# Design review: an antibody Fv against a Rhizobium amidase immunity protein

The target is a type VI secretion system amidase immunity protein from Rhizobium.

Target sequence: MRRLIFATFMCTISSIAIAGDDQKLEELTTAFINASYASLSAAYFCRDGIGVDSYLKVRKAVEAGLVNITGNVDVARKIMDEWEKKMARDPLYKSPKVTADKCSDLLMERYHKLDAAFDAIANRKNTR

Starting heavy (HC) and light (LC) chains, each numbered sequentially: VH: QITLKESGPTLVKPTQTLTLTCTFSGFSLSSSTTGASWIRQPPGKALEWLASIYSNDKKSYNPSLKSRLTVTKDTSKNQVVLTMTNMDPVDTATYYCARLYNLTLDYWGQGTLVTVSS VL: DIQMTQSPSSLSTSVGDRVTITCRASQDIRSYLAWYQQKPGKAPKLLIYDASSLQSGVASRFSGSGSGTDFTFTISSLQPEDVATYFCQQYFSSPWTFGQGTKLEIK

Predicted starting complex, target first:
């Protein structure tokens, strides 16, 4: 993914209200949000190879995760809309040249990283 | 088999604080994708969402009741607890807990009727 | 707050009939709408999410459609076990809100 998209994403994360004074939780929350965008953007990039229905399933899981992290459906929706708007305008996503096999591998990698980021937050709460 | 069960008092006097516990069986609240919600239904009226608690312990409350509500989670006991202060007869309702998964309430408890009366 | 208005409030019909219940949102909620079934003395059960998606383990005679403000829930052929109250719910914006319910009975 392009560093410009990542930089914009990081600015959005900085404006999200991260409750509490726990620096470790902030780091884990940031890692989760980054993994969320990585998963969404991979699914969008690959949508012709994996199908629009598969994209919509990833989109729903990412949005639900953002609601879980923020506690705020309105904030999560705004982030999702901003991310999709930026991807839809980016020429990189207009005609991606990638095989279905490489898309499947990319999506599996991003799913595992997102799941690990979820688990890290859950384990943080359990070990406190 | 996933089940939820509400427990707590069924009769509360006006001004008292209500404490309800939801106990989850068949899955763990420590799961990274799972939250819980509290919903009530006054007799003959629509369901009203009260509060949600998410996997990362973030909370959201119905703004009309926020000053009276507290929701907490104890993952070691697989429980979610709702506290509602300054109860009034208009708060008489069946109180439900439900699992929050992918933005939807996919499993509900059977509910507990709480009557607020002198 | 987004108000959810169901129609009708109650409905009495025969086994085998097609049942249609509508839900109207006071604002555009896209497809952030769920349908629930509740039998007397029982827990509510999620049937439909995202306006038209069937929950796992739910019979295929149940369906949902619509987007924006107007939504429809359909039972293609009413069965005796479908006697219940049905609720729509929006999860587009906080606070989450429910329709007042539709009580479905068999003639």
């Amino acid at each position: 993914m392009r560093r410009l998209i990542f930089a914009t994403f990081m600015c959005t994360i900085s404006s999200i209200a991260i409750a509490g004074d726990d620096q470790k939780l902030e780091e884990l929350t940031t890692a989760f949000i980054n993994a969320s965008y990585a998963s969404l953007s991979a699914a969008y990039f690959c949508r012709d190879g994996i199908g629009v229905d598969s994209y919509l399933k990833v989109r729903k899981a990412v949005e639900a995760g953002l609601v879980n992290i923020t506690g705020n459906v309105d904030v999560a929706r705004k982030i999702m809309d901003e991310w999709e708007k930026k991807m839809a305008r980016d020429p990189l996503y207009k005609s991606p040249k990638v095989t279905a096999d490489k898309c499947s591998d990319l999506l599996m990698e991003r799913y595992h990283k997102l799941d690990a980021a979820f688990d890290a937050i859950a384990n943080r709460k359990n070990t406190r | 088999q996933i089940t939820l069960k509400e427990s707590g008092p069924t009769l509360v006097k006006p001004t008292q604080t209500l404490t309800l516990t939801c106990t989850f069986s068949g899955f763990s609240l420590s799961s990274s994708t799972t939250g819980a919600s509290w919903i009530r239904q006054p007799p003959g009226k629509a369901l009203e969402w009260l509060a949600s608690i998410y996997s990362n312990d973030k909370k959201s409350y119905n703004p009309s009741l926020k000053s009276r509500l507290t929701v907490t989670k104890d993952t070691s006991k697989n429980q979610v607890v709702l506290t509602m202060t300054n109860m009034d007869p208009v708060d008489t309702a069946t109180y439900y807990c439900a699992r929050l998964y992918n933005l939807t309430l996919d499993y509900w408890g059977q509910g507990t009727l709480v009557t607020v009366s002198s | 707050d987004i108000q959810m208005t169901q129609s009708p409030s109650s409905l009495s019909t025969s086994v085998g009939d097609r049942v249609t219940i509508t839900c109207r949102a006071s604002q555009d909620i896209r497809s952030y709408l769920a349908w629930y079934q509740q039998k007397p003395g029982k827990a509510p059960k999620l049937l439909i999410y995202d306006a038209s998606s069937l929950q796992s383990g739910v019979a295929s005679r149940f369906s949902g459609s619509g987007s924006g403000t107007d939504f429809t829930f359909t039972i293609s052929s009413l069965q005796p076990e479908d006697v219940a109250t049905y609720f729509c719910q929006q999860y587009f914006s906080s606070p989450w809100t429910f329709g007042q319910g539709t009580k479905l009975e068999i003639k």

All structures and outcomes here are computed rather than measured, so experiments might show something different.

## The HC loops near target V67 to G71

Round 1 makes HC K58Y, which is predicted to be strongly deleterious. The original lysine, in CDR-H2, lies against target T70 and G71, where a helix runs into a loop. The mutant cannot be placed reliably, leaving it unclear whether the lost charge or the rigid ring is responsible.

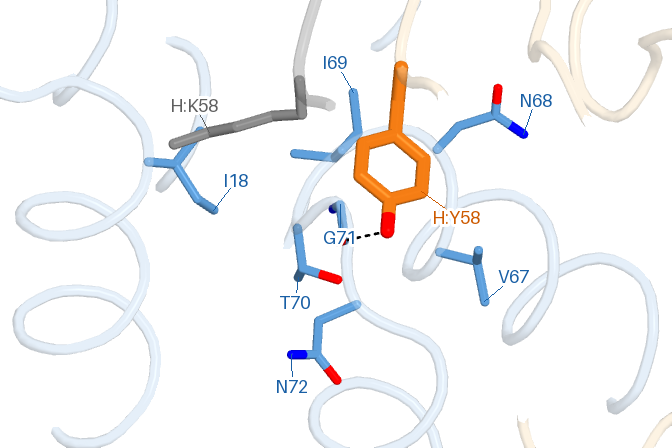
HC K58Y, with the old side chain in gray, the new one in orange and target residues, including I69, T70 and G71, in blue. Dashes in these pictures mark polar contacts in a single prediction; the text follows the consensus of the predictions, so the two can differ.

Round 2 combines HC Y54F, HC L103Y and LC R30K, and scores far below the parent sequence. In the parent, HC Y54 rests on target V67, N68 and G71, HC L103 covers target E63, A64 and V67, and LC R30 forms a salt bridge with target D81. The variant has no dependable binding geometry, and no single mutation can be blamed.

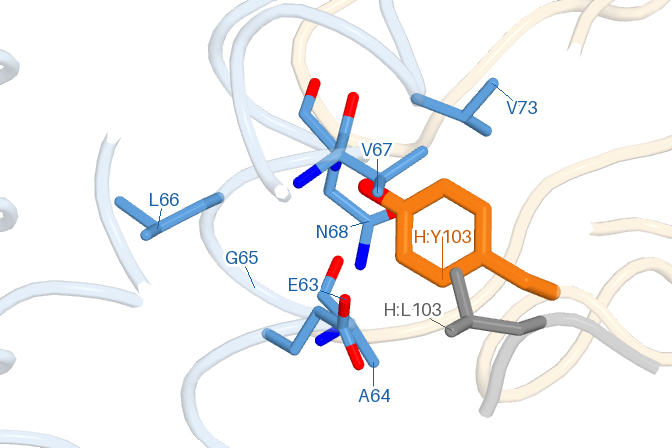
HC L103Y, overlaid on the parent's pose, near target E63, A64 and V67.

## CDR-L3 at target V73 and R77

In round 3, HC S55A, LC F92Y and LC W96Y together are predicted to be very damaging. Beforehand, HC S55 only grazes target N68, LC W96 contacts target V73, and LC F92 lies against target R77 while hydrogen bonding to it through the backbone. The new contacts are too uncertain to interpret.

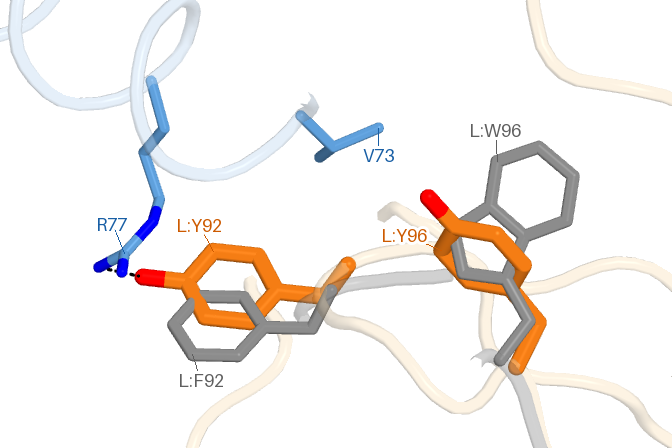
LC F92Y and LC W96Y beside target V73 and R77.

Round 4 tests LC F92Y alone, and it is expected to hurt severely. Again the complex cannot be modelled with confidence. One added hydroxyl could therefore account for round 3, although the other mutations there are not cleared. The space beside target R77 may not accommodate a polar tip on the ring.

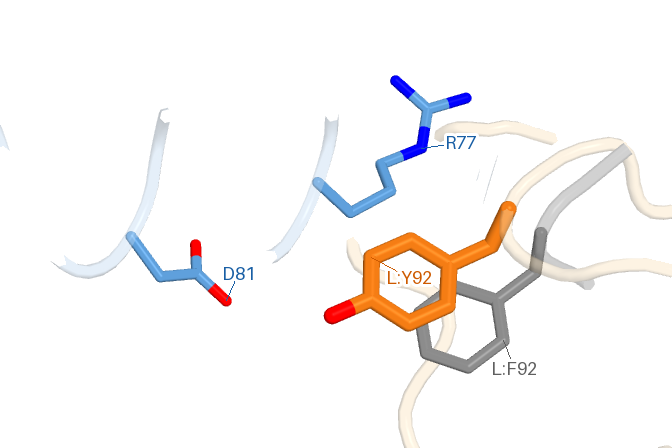
LC F92Y with target R77 and D81.

## The HC loops around target A61, I69 and F118

Round 5 introduces HC S55N, which is predicted to be neutral. The serine's marginal contact with target N68 gives way to packing against target F118. Nearby, HC S32 gains contact with target F32 and a backbone hydrogen bond with target G65, while HC T33 reaches target A61. These additions bring no evident advantage, and the mutation is dropped.

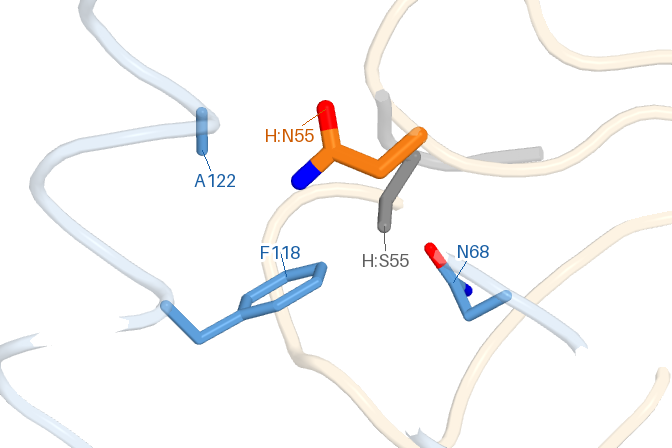
HC S55N near target N68, F118 and A122.

Round 6 brings together HC K58R, HC N102L and LC S53T, and scores above the parent sequence. HC R58 keeps target T70, trades target G71 for I69, and hydrogen bonds to the I69 backbone, a natural partner for a guanidinium group. HC L102 still contacts target K60 and adds target A61, whose methyl group suits a nonpolar neighbor. LC position 53 has no stable contact before or after.

HC S31 also gains a backbone hydrogen bond to target N68. The HC mutations seem the likelier contributors, but neither is isolated. All three mutations are carried forward.

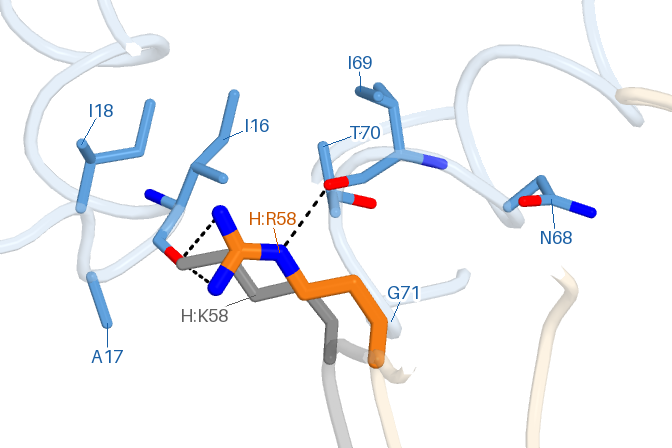
HC K58R beside target I69, T70 and G71.

Round 7, HC S32F, is predicted to strengthen binding. The serine in CDR-H1 already touches target F32 and F118. The phenylalanine keeps these and the backbone hydrogen bond to target N68, and also nestles against target A61, G65, Y111, L114 and D115. Filling this largely hydrophobic pocket between helices plausibly outweighs losing the backbone bond to target G65 and the contact between HC T33 and target A61. HC F32 joins the parent sequence.

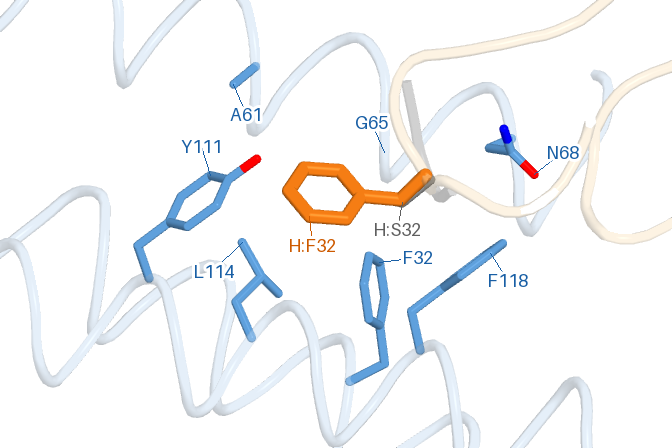
HC S32F among target F32, A61, G65, Y111, L114 and F118.

## CDR-L2 at target K60

LC D50Y, in round 8, is predicted to weaken binding. The aspartate forms a salt bridge with target K60, whereas the tyrosine finds no lasting partner. HC L102 and LC Y49 also lose their hold on that lysine, suggesting that the charge pair positions it for its other neighbors. The aspartate stays.

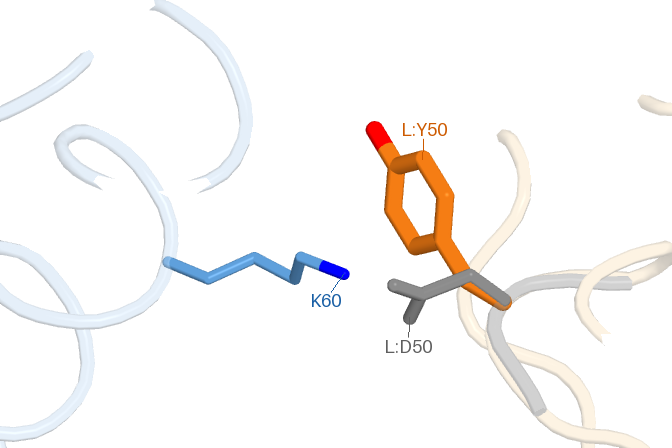
LC D50Y and target K60.

## CDR-H2 at target N68

Round 9 makes HC N56S, which is predicted to be beneficial. The serine preserves the asparagine's backbone hydrogen bond to target N68 and its packing with target N68 and F118. It gives up target I69 and K125, but its hydroxyl bonds to both the backbone and side chain of target N68. A shorter polar group apparently fits this spot better, and it enters the parent sequence.

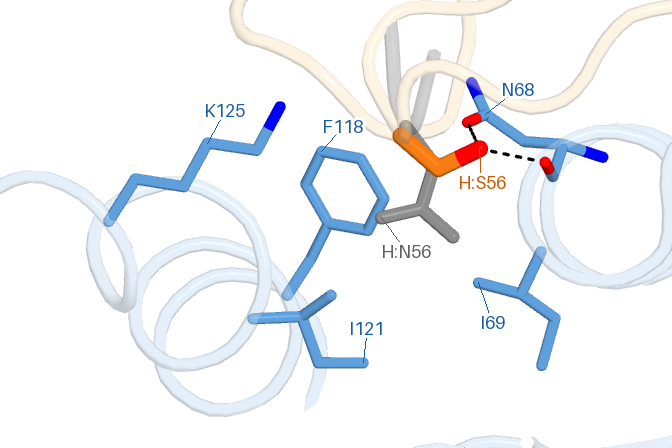
HC N56S with target N68, I69, F118 and K125.

In round 10, HC S55H scores far below the parent sequence. Like the serine in the current parent, the histidine touches target F118, and it adds packing with target A122 and a hydrogen bond to that residue's backbone. Meanwhile HC S56 loses target F118 and bonds to target K125. The ring may displace its neighbor, but the contacts do not clearly explain so large a penalty.

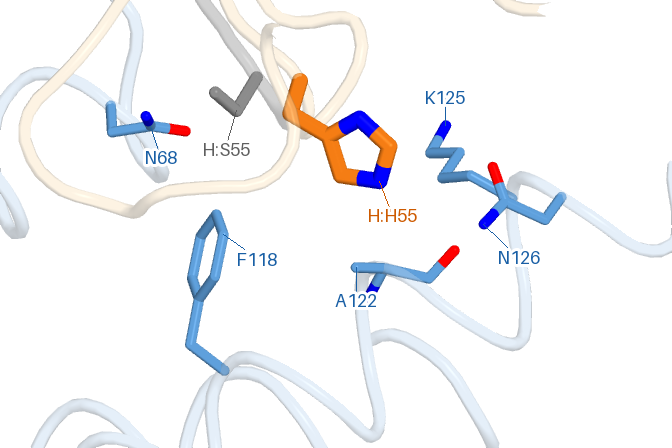
HC S55H near target F118, A122 and K125.

HC K59N, the mutation in round 11, is predicted to be tolerated without benefit. Both residues merely brush target G71, so this side chain probably contributes little. The parent sequence is unchanged.

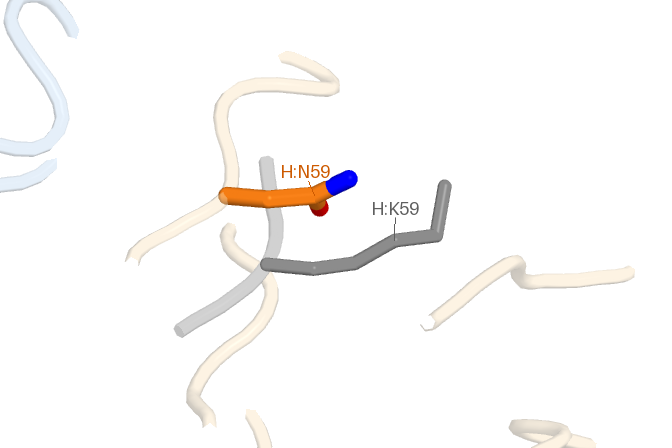
HC K59N, with no target residue close enough to be drawn.

Round 12 combines HC T33I, HC S56Q and HC S60M, and is expected to hurt greatly. Replacing residues that make little contact, HC I33 reaches target A61 and A64, and HC M60 reaches target V67 and G71. HC Q56 lies against target F118 and I121 but lacks the serine's hydrogen bonds to target N68, and HC S31 and T34 lose theirs too. Disruption of this network is a plausible cause, though it cannot be assigned to one mutation.

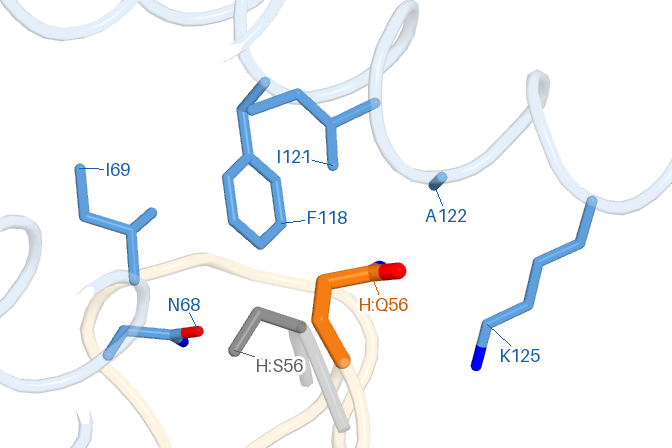
HC S56Q near target N68, F118 and I121.

## CDR-L1 and the HC loops along target R59 to T70

Round 13 tries LC Y32F, with a neutral predicted effect. The tyrosine hydrogen bonds to target R59, E63 and R77, while the phenylalanine retains only packing against R77. HC L102 also loses its backbone bond to target K60. The hydroxyl's bonds may do little more than repay the cost of removing it from water. The parent sequence keeps the tyrosine.

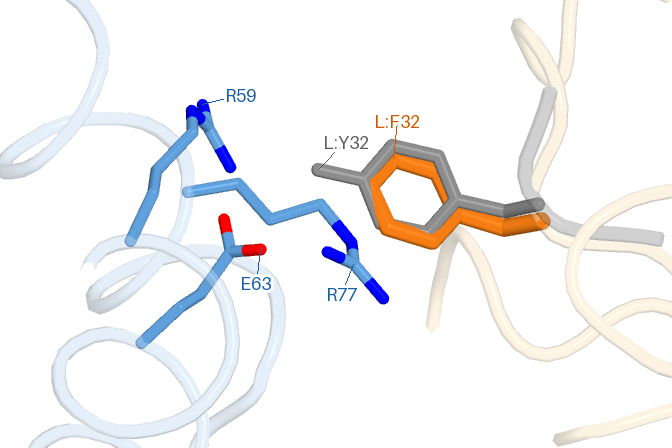
LC Y32F with target R59, E63 and R77.

Round 14 makes HC S55V, HC R58Y and HC L103I, a set predicted to be strongly deleterious. HC V55 keeps target F118 and adds a backbone bond to target N68, while HC I103 keeps target A64 and V67 and adds E63. HC Y58 bonds to the backbone of target I18 instead of I69, HC S31 loses its bond to target N68, and HC S56 loses its packing there. Together with round 1, this casts suspicion on the tyrosine, although the other mutations may contribute. None is kept.

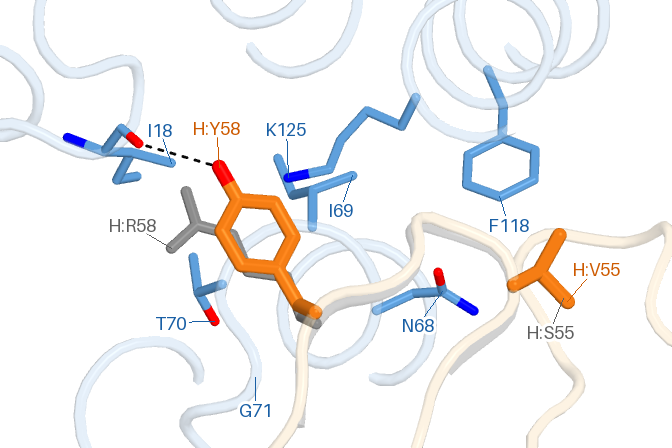
HC R58Y and HC S55V near target I18, N68, I69, T70 and F118.

## The interface as a whole

The best design is the one from round 9, which carries HC S32F, HC N56S, HC K58R, HC N102L and LC S53T. It scores far above the starting design, and its interface is modelled with confidence.

Final sequence: VH: QITLKESGPTLVKPTQTLTLTCTFSGFSLSSFTTGASWIRQPPGKALEWLASIYSSDRKSYNPSLKSRLTVTKDTSKNQVVLTMTNMDPVDTATYYCARLYLLTLDYWGQGTLVTVSS VL: DIQMTQSPSSLSTSVGDRVTITCRASQDIRSYLAWYQQKPGKAPKLLIYDASTLQSGVASRFSGSGSGTDFTFTISSLQPEDVATYFCQQYFSSPWTFGQGTKLEIK

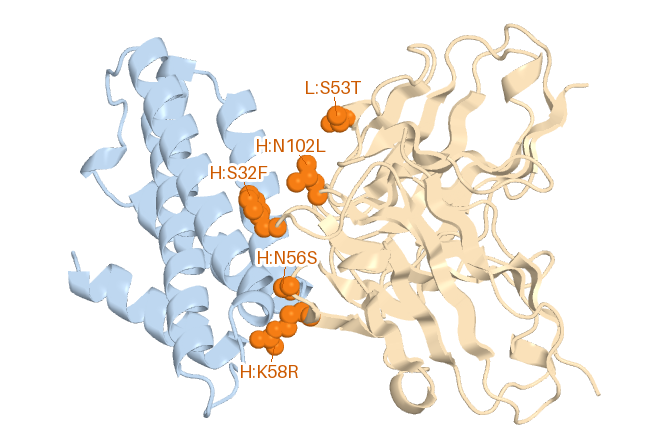
The whole final complex, with the target in pale blue, the binder in pale orange and side chains that differ from the start as orange spheres.

The predictions most directly favor an aromatic ring at HC 32, filling the pocket lined by target F32, Y111, L114 and F118, and a small hydrogen-bonding residue at HC 56, holding target N68 alongside the CDR-H1 backbone. They also favor an acidic LC 50 opposite target K60, and phenylalanine at LC 92 against target R77. Arginine at HC 58 and leucine at HC 102 are supported only as part of a combination. The lysine at HC 59 and the hydroxyl of LC Y32 appear dispensable.

The predictions disfavor tyrosine at HC 58, LC 50 and LC 92, and histidine at HC 55. They also argue against trading hydrogen bonds to target N68 for extra packing elsewhere.